Substitutions in a nanobody against a CarD C-terminal domain-containing protein

Target, a CarD C-terminal domain-containing protein from Gammaproteobacteria: MSAKEAREIINHLKKWQGKLSGKWKVRATANQATIDKGDPFGYAELVKGLSVMQEQITLSATDRKHLNHGIEFLCEELADALGKTHDRVRQIIDKATASQPTVA

Starting nanobody: EVQLVESGGGLVQPGRSLTLSCAASGFPISTAEVGWYRQAPGKQRELVAAIQDGDTMYADSVKGRFTISRDNAKNSIYLQMNSLRPEDTALYYCAIIEWRYEGGLTIFARAYWGQGTQVTVSS

Modelled complex:
Amino acid sequence: MSAKEAREIINHLKKWQGKLSGKWKVRATANQATIDKGDPFGYAELVKGLSVMQEQITLSATDRKHLNHGIEFLCEELADALGKTHDRVRQIIDKATASQPTVA
Amino acid sequence: EVQLVESGGGLVQPGRSLTLSCAASGFPISTAEVGWYRQAPGKQRELVAAIQDGDTMYADSVKGRFTISRDNAKNSIYLQMNSLRPEDTALYYCAIIEWRYEGGLTIFARAYWGQGTQVTVSS
């Protein structure tokens, strides 16, 4: 992906406030479909939603696998696009998913 | 006031069985996600088993050995633990998880936790 697309994905991680289904079958099916499509914006939504959920409850094994897969995908794609290390990108993702409001 | 009281824990030998019980008061369990969680010393809490909308979920480590059930008339949640192993040693908590659903979105409302009951599997 381009560096411009990478910055757009990071902004989406920061600002996206949609929530995942509380019904684990619906959630797992939707998240697996997102993984199968391979859309980086879909991965951003998956990572944000599961990261927020993990702060509230203990994730199931399936949810943890989906979250870990999404984080790994984003780390790889954003590191390449931005010319940054995986560690630096992981820090960027962690900050973006902490649900901090954007001051306008 | 919502209260969850676990019982049935204890010290048992490997290969034996235990049944954990959780008596809930102040909240009807029939409408909620219910589950059993465990935490061993120095480890993160993990989901053991849960019921949501008639579906059950189990941790891979307990599948085929543990069974979650509930009795809506007694407002109680159970965990049958068979073929116990030393690695099952932990403090076991029951929980009720409440979700709100608005326009296709799910919002965490709250969780209710018991105090835990200790299960120790040792020769």

The site combined a target loop around K19 to K23, helical residues including W24, K25, M53 and Q56, and a second loop carrying I57, T58 and S60. The binder's CDR2 gathered around target W24, its framework met target T58 and S60, and its CDR3 reached from target K19 to I57. Numbering is sequential along each chain and follows no antibody scheme. All structures and binding outcomes here were computed, not measured.

Round 1. A50Y+Q52M was predicted to bind less strongly than the starting design. Both CDR2 residues had rested against target W24, and binder Q52 also hydrogen-bonded to the backbone of target G22 and W24. Methionine cannot replace those bonds, and tyrosine may have crowded the indole ring. The variant could not be placed reliably, leaving both explanations open.

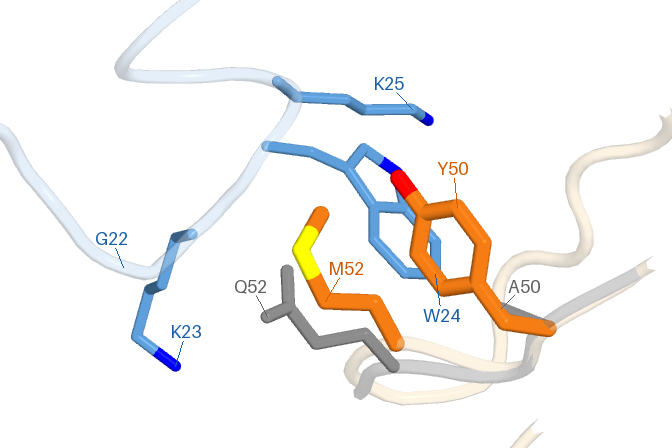
A50Y+Q52M laid onto the earlier pose, with old side chains gray, new ones orange, and target G22, K23, W24 and K25 blue. The close-ups each come from a single predicted structure, whose polar contacts are dashed; the text counts only contacts that most of the models share.

Round 2. For predicted binding, I107S was beneficial, and it was carried forward. The CDR3 isoleucine had packed against target K19, which serine only grazed. Binder F108 lost its packing on target Q56 and I57, but binder I97 and Y101 gained target I57 and G22, respectively, and binder E102 formed a salt bridge with target K19. The smaller, polar residue probably let the loop settle differently.

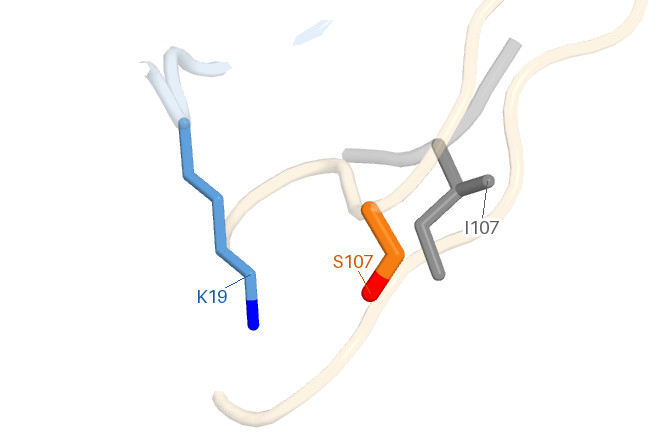
I107S beside target K19.

Round 3. W99Q was expected to come out far behind the best design so far. This CDR3 tryptophan had spanned target G22, M53 and I57, and no dependable pose emerged without it. Glutamine probably lacked the broad nonpolar face needed to cover that patch.

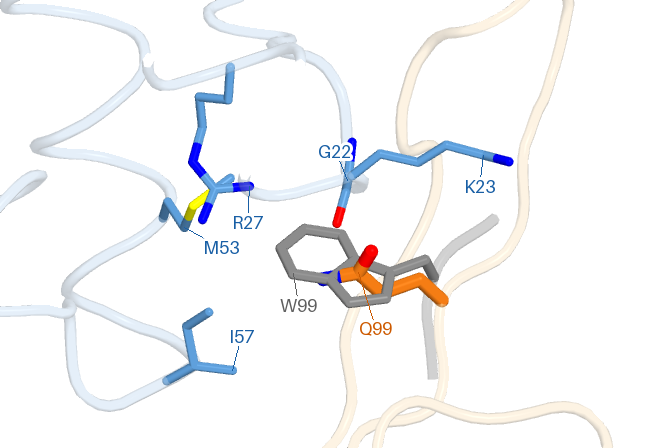
W99Q with target G22, M53 and I57.

Round 4. The model indicated that L105F+S107I weakened the interface. In CDR3, leucine had leaned on target K19 and L20, whereas phenylalanine found no lasting partner. Isoleucine regained target K19, but binder Y101 left target G22 and binder T106 lost a backbone hydrogen bond to target L20. This resembled a partial reversal of round 2, although either substitution could have contributed.

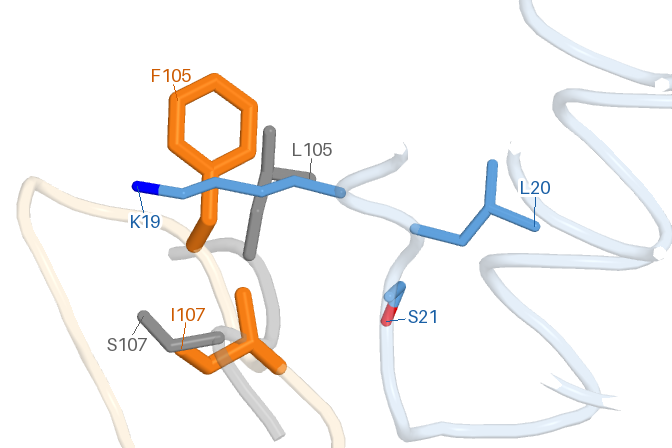
L105F+S107I near target K19, L20 and S21.

Round 5. Q52E+M57L was predicted to weaken binding greatly. Both CDR2 residues had touched target W24, and the variant's position was uncertain. Glutamate keeps glutamine's shape but trades its hydrogen-bond donor for a charge, plausibly a poor match for the target backbone at G22 and W24. The effect of the branched leucine could not be separated.

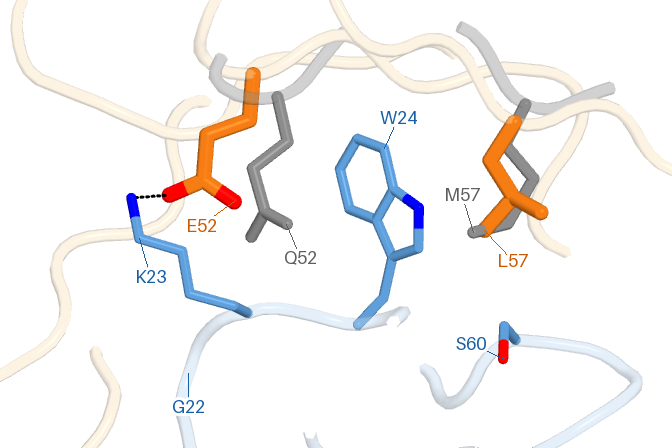
Q52E+M57L with target G22, K23, W24 and S60.

Round 6. Much weaker binding was computed for Q52W+A109T, and no trustworthy pose resulted. Binder A109 in CDR3 had only skimmed target Q56 and I57, while binder Q52 had bonded to the target backbone. Replacing that amide with a bulky ring seemed the likelier cause, though it was not tested alone.

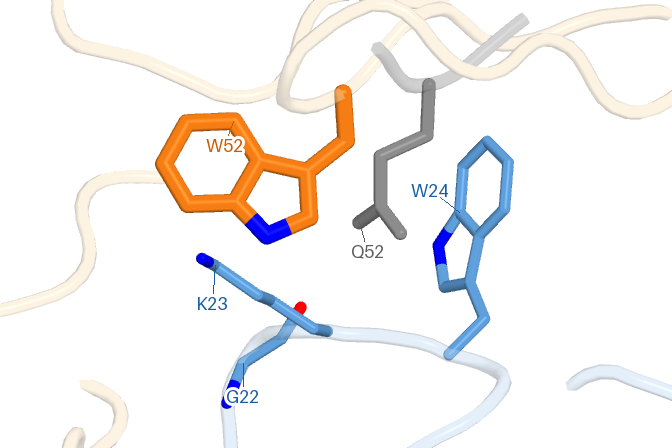
Q52W beside target G22, K23 and W24.

Round 7. The T56I variant roughly kept the predicted strength of the best design so far and was not adopted. Threonine and isoleucine alike merely brushed target W24 from CDR2, so the added hydrophobic surface apparently had little to cover.

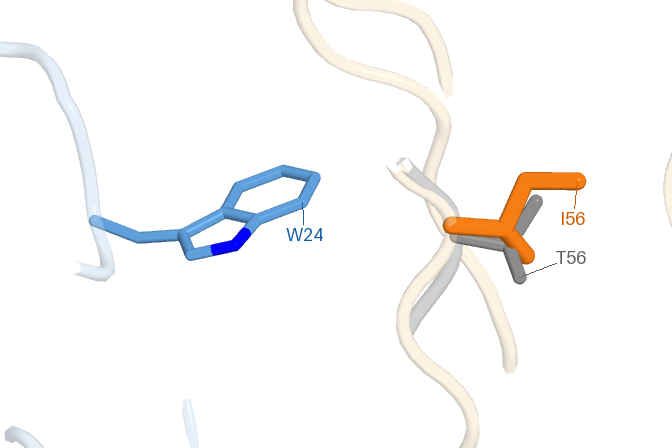
T56I near target W24.

Round 8. As far as modelled binding went, E102G+F108M was beneficial, and both CDR3 substitutions were kept. Glycine gave up the salt bridge to target K19. Where phenylalanine had hardly reached target Q56, methionine packed against target K19, L20 and M53 and made a backbone hydrogen bond to Q56. Binder L105 moved from target K19 and L20 to Q17 and K48, while binder Y101 gained a backbone hydrogen bond and binder T106 lost its own. A flexible side chain may have fitted better, or glycine may have freed the loop to shift.

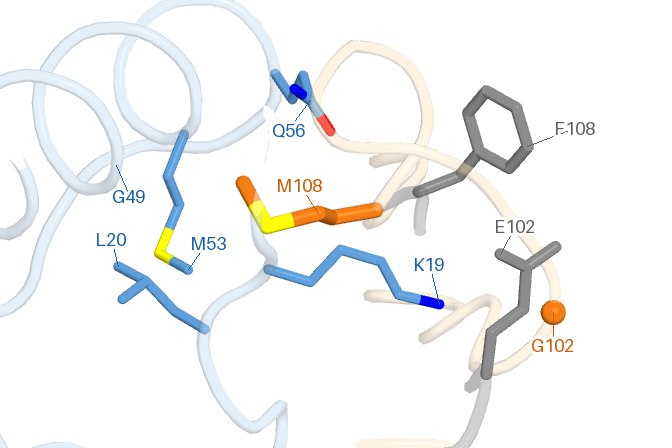
E102G+F108M with target K19, L20, M53 and Q56.

Round 9. The prediction put D53E+L105F behind the best design so far. Glutamate in CDR2 preserved the salt bridge to target K23. In CDR3, phenylalanine exchanged leucine's contact with target W16 for G18 and G49, and binder M108 lost target L20. The ring may have disturbed neighbouring packing, but the contacts changed too little to settle the cause.

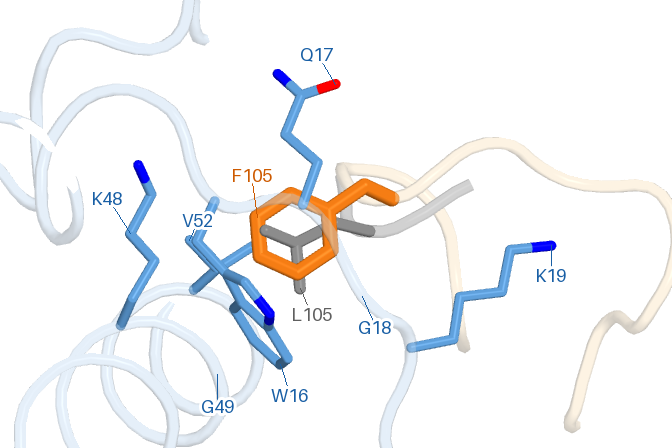
L105F among target W16, Q17, G18, K48, G49 and V52.

Round 10. According to the model, Q52M+M57V weakened the interface severely. Binder M57 had lain against target W24 and S60, which the shorter valine might not reach, and methionine at binder position 52 removed the hydrogen-bonding amide. With no reliable pose, neither CDR2 substitution could be singled out.

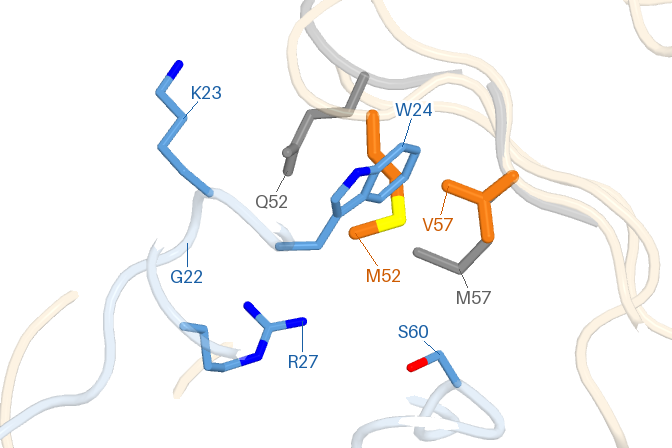
Q52M+M57V laid onto the earlier pose, with target G22, K23, W24 and S60.

Round 11. In the computational screen, D55N+I97M was predicted to weaken binding sharply. Binder D55 in CDR2 had formed a salt bridge with target K25, and binder I97 in CDR3 had packed against target I57. The variant found no convincing placement, perhaps because of the lost charge, the altered hydrophobic shape, or both.

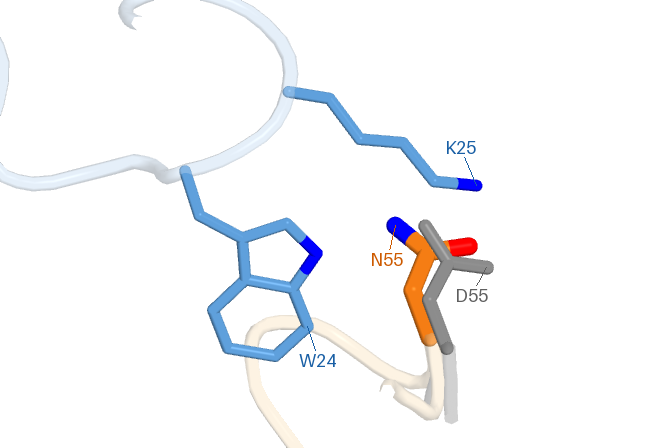
D55N beside target W24 and K25.

Round 12. The calculation for Q52W+W99T gave far weaker binding, with no clear bound arrangement. The pair removed both the CDR2 amide that bonded to target G22 and W24 and the CDR3 ring that covered target M53 and I57. Round 3 suggested that losing the ring alone could have been enough.

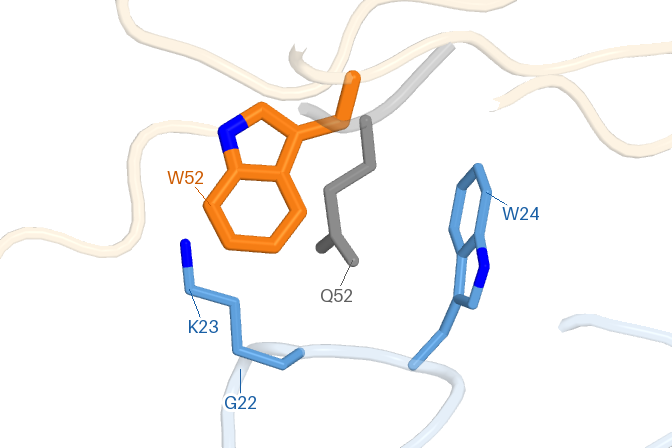
Q52W laid onto the earlier pose, with target G22, K23 and W24.

Round 13. The G104I+M108R variant lost much predicted strength against the best design so far. In CDR3, arginine retained target K19 but lost methionine's contacts with target L20, M53 and Q56. Isoleucine made no stable contact where glycine had grazed target K19, and binder Y101 and L105 lost backbone hydrogen bonds. A charge probably suited the nonpolar patch poorly, and replacing glycine may have strained the loop.

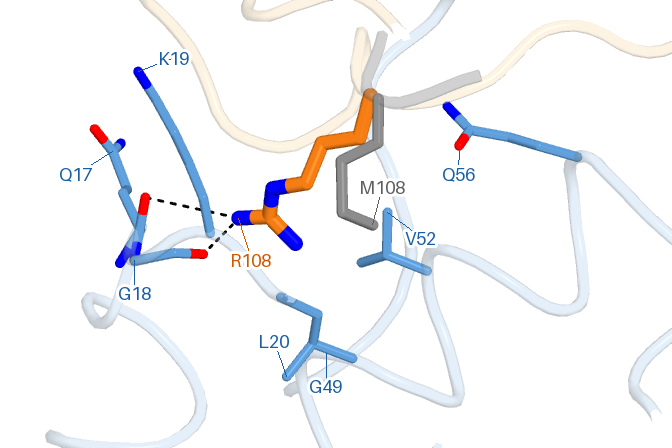
M108R with target K19, L20, V52 and Q56.

Round 14. Y101D+T106H benefited predicted binding, and both CDR3 substitutions were carried forward. Threonine had scarcely reached target V52 and Q56, whereas histidine hydrogen-bonded to target Q17 and packed against target V52, S99 and Q100. Aspartate kept tyrosine's backbone hydrogen bond to target K19. The contacts pointed to histidine's larger polar ring, although no variant isolated it.

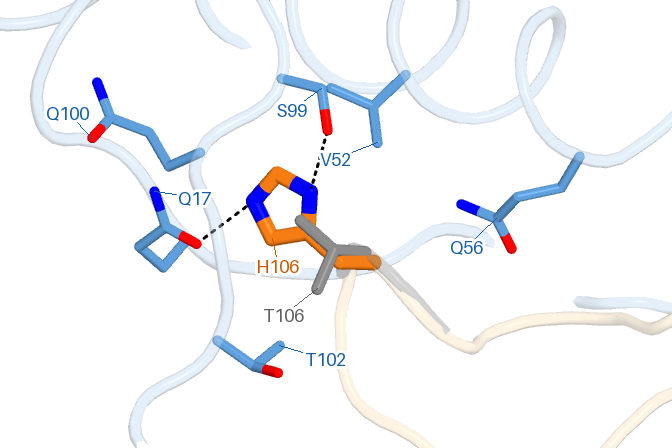
T106H with target Q17, V52, S99 and Q100.

Round 15. G103D+M108V was expected to fall far behind the best design so far. In CDR3, aspartate lost glycine's backbone hydrogen bond to target K19. Valine touched target Q56 and I57 but gave up methionine's packing on target K19, L20 and M53. It was probably too short for that space, and the loop may also have needed glycine's flexibility.

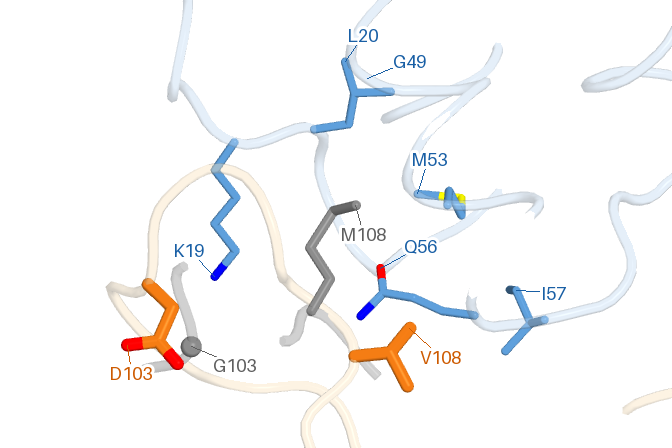
G103D+M108V with target K19, L20, M53, Q56 and I57.

Round 16. In the model, L105F+M108G greatly weakened the interface. Phenylalanine held target W16, Q17 and G18 but lost leucine's contacts with target K48, V52 and Q56, while glycine kept none of methionine's. Binder D101 and G103 also lost their backbone hydrogen bonds to target K19, suggesting that CDR3 had loosened more widely.

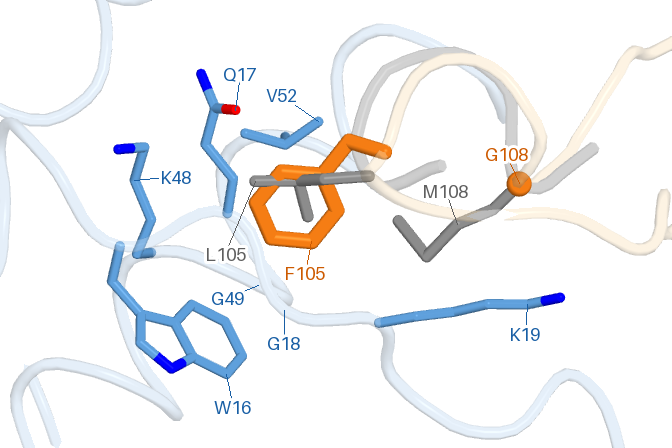
L105F+M108G near target W16, Q17, G18, K48 and V52.

Round 17. R100E+A111L was predicted to weaken binding substantially. In CDR3, glutamate lost arginine's backbone hydrogen bond to target K19, while leucine, like alanine, only skimmed target Q56. Binder framework residues Y37 and R45 lost target T58, and binder L47 moved there from target S60. The charge reversal or the extra bulk may have tilted the whole nanobody.

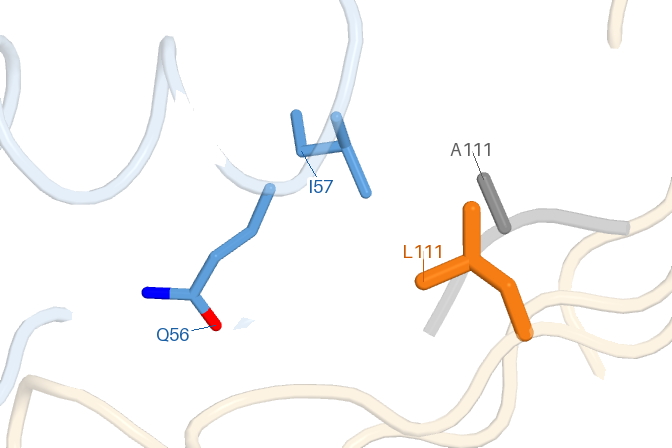
A111L beside target Q56 and I57.

The best design overall came from round 14. It carried Y101D+E102G+T106H+I107S+F108M, all in CDR3, and was predicted to bind far better than the start, with a confidently modelled interface.

Final nanobody: EVQLVESGGGLVQPGRSLTLSCAASGFPISTAEVGWYRQAPGKQRELVAAIQDGDTMYADSVKGRFTISRDNAKNSIYLQMNSLRPEDTALYYCAIIEWRDGGGLHSMARAYWGQGTQVTVSS

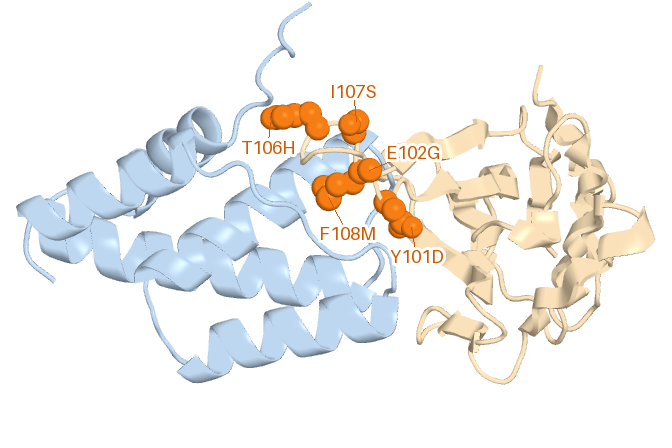
The final complex, with the target pale blue, the binder pale orange, and side chains that differ from the start as orange spheres.

Against this target, the predictions favored a CDR2 with an amide at Q52 for the target backbone, acids at 53 and 55 for target K23 and K25, and small A50 and flexible M57 beside target W24. Framework Y37, R45 and L47 supported the interface at target T58 and S60.

In CDR3, they favored aromatic W99 over target M53 and I57, with I97 alongside, leucine at 105 between target W16 and V52, and a polar ring at 106 near target Q17. They also favored serine at 107, a long, uncharged methionine at 108, and glycines at 102 to 104, in the stretch that made backbone hydrogen bonds to target K19.

The predictions argued against replacing binder Q52 or W99, placing phenylalanine at 105, or making 108 short or charged. Of these warnings, only the one for W99 rested on a single substitution, and the others were inferred from repeated losses in pairs.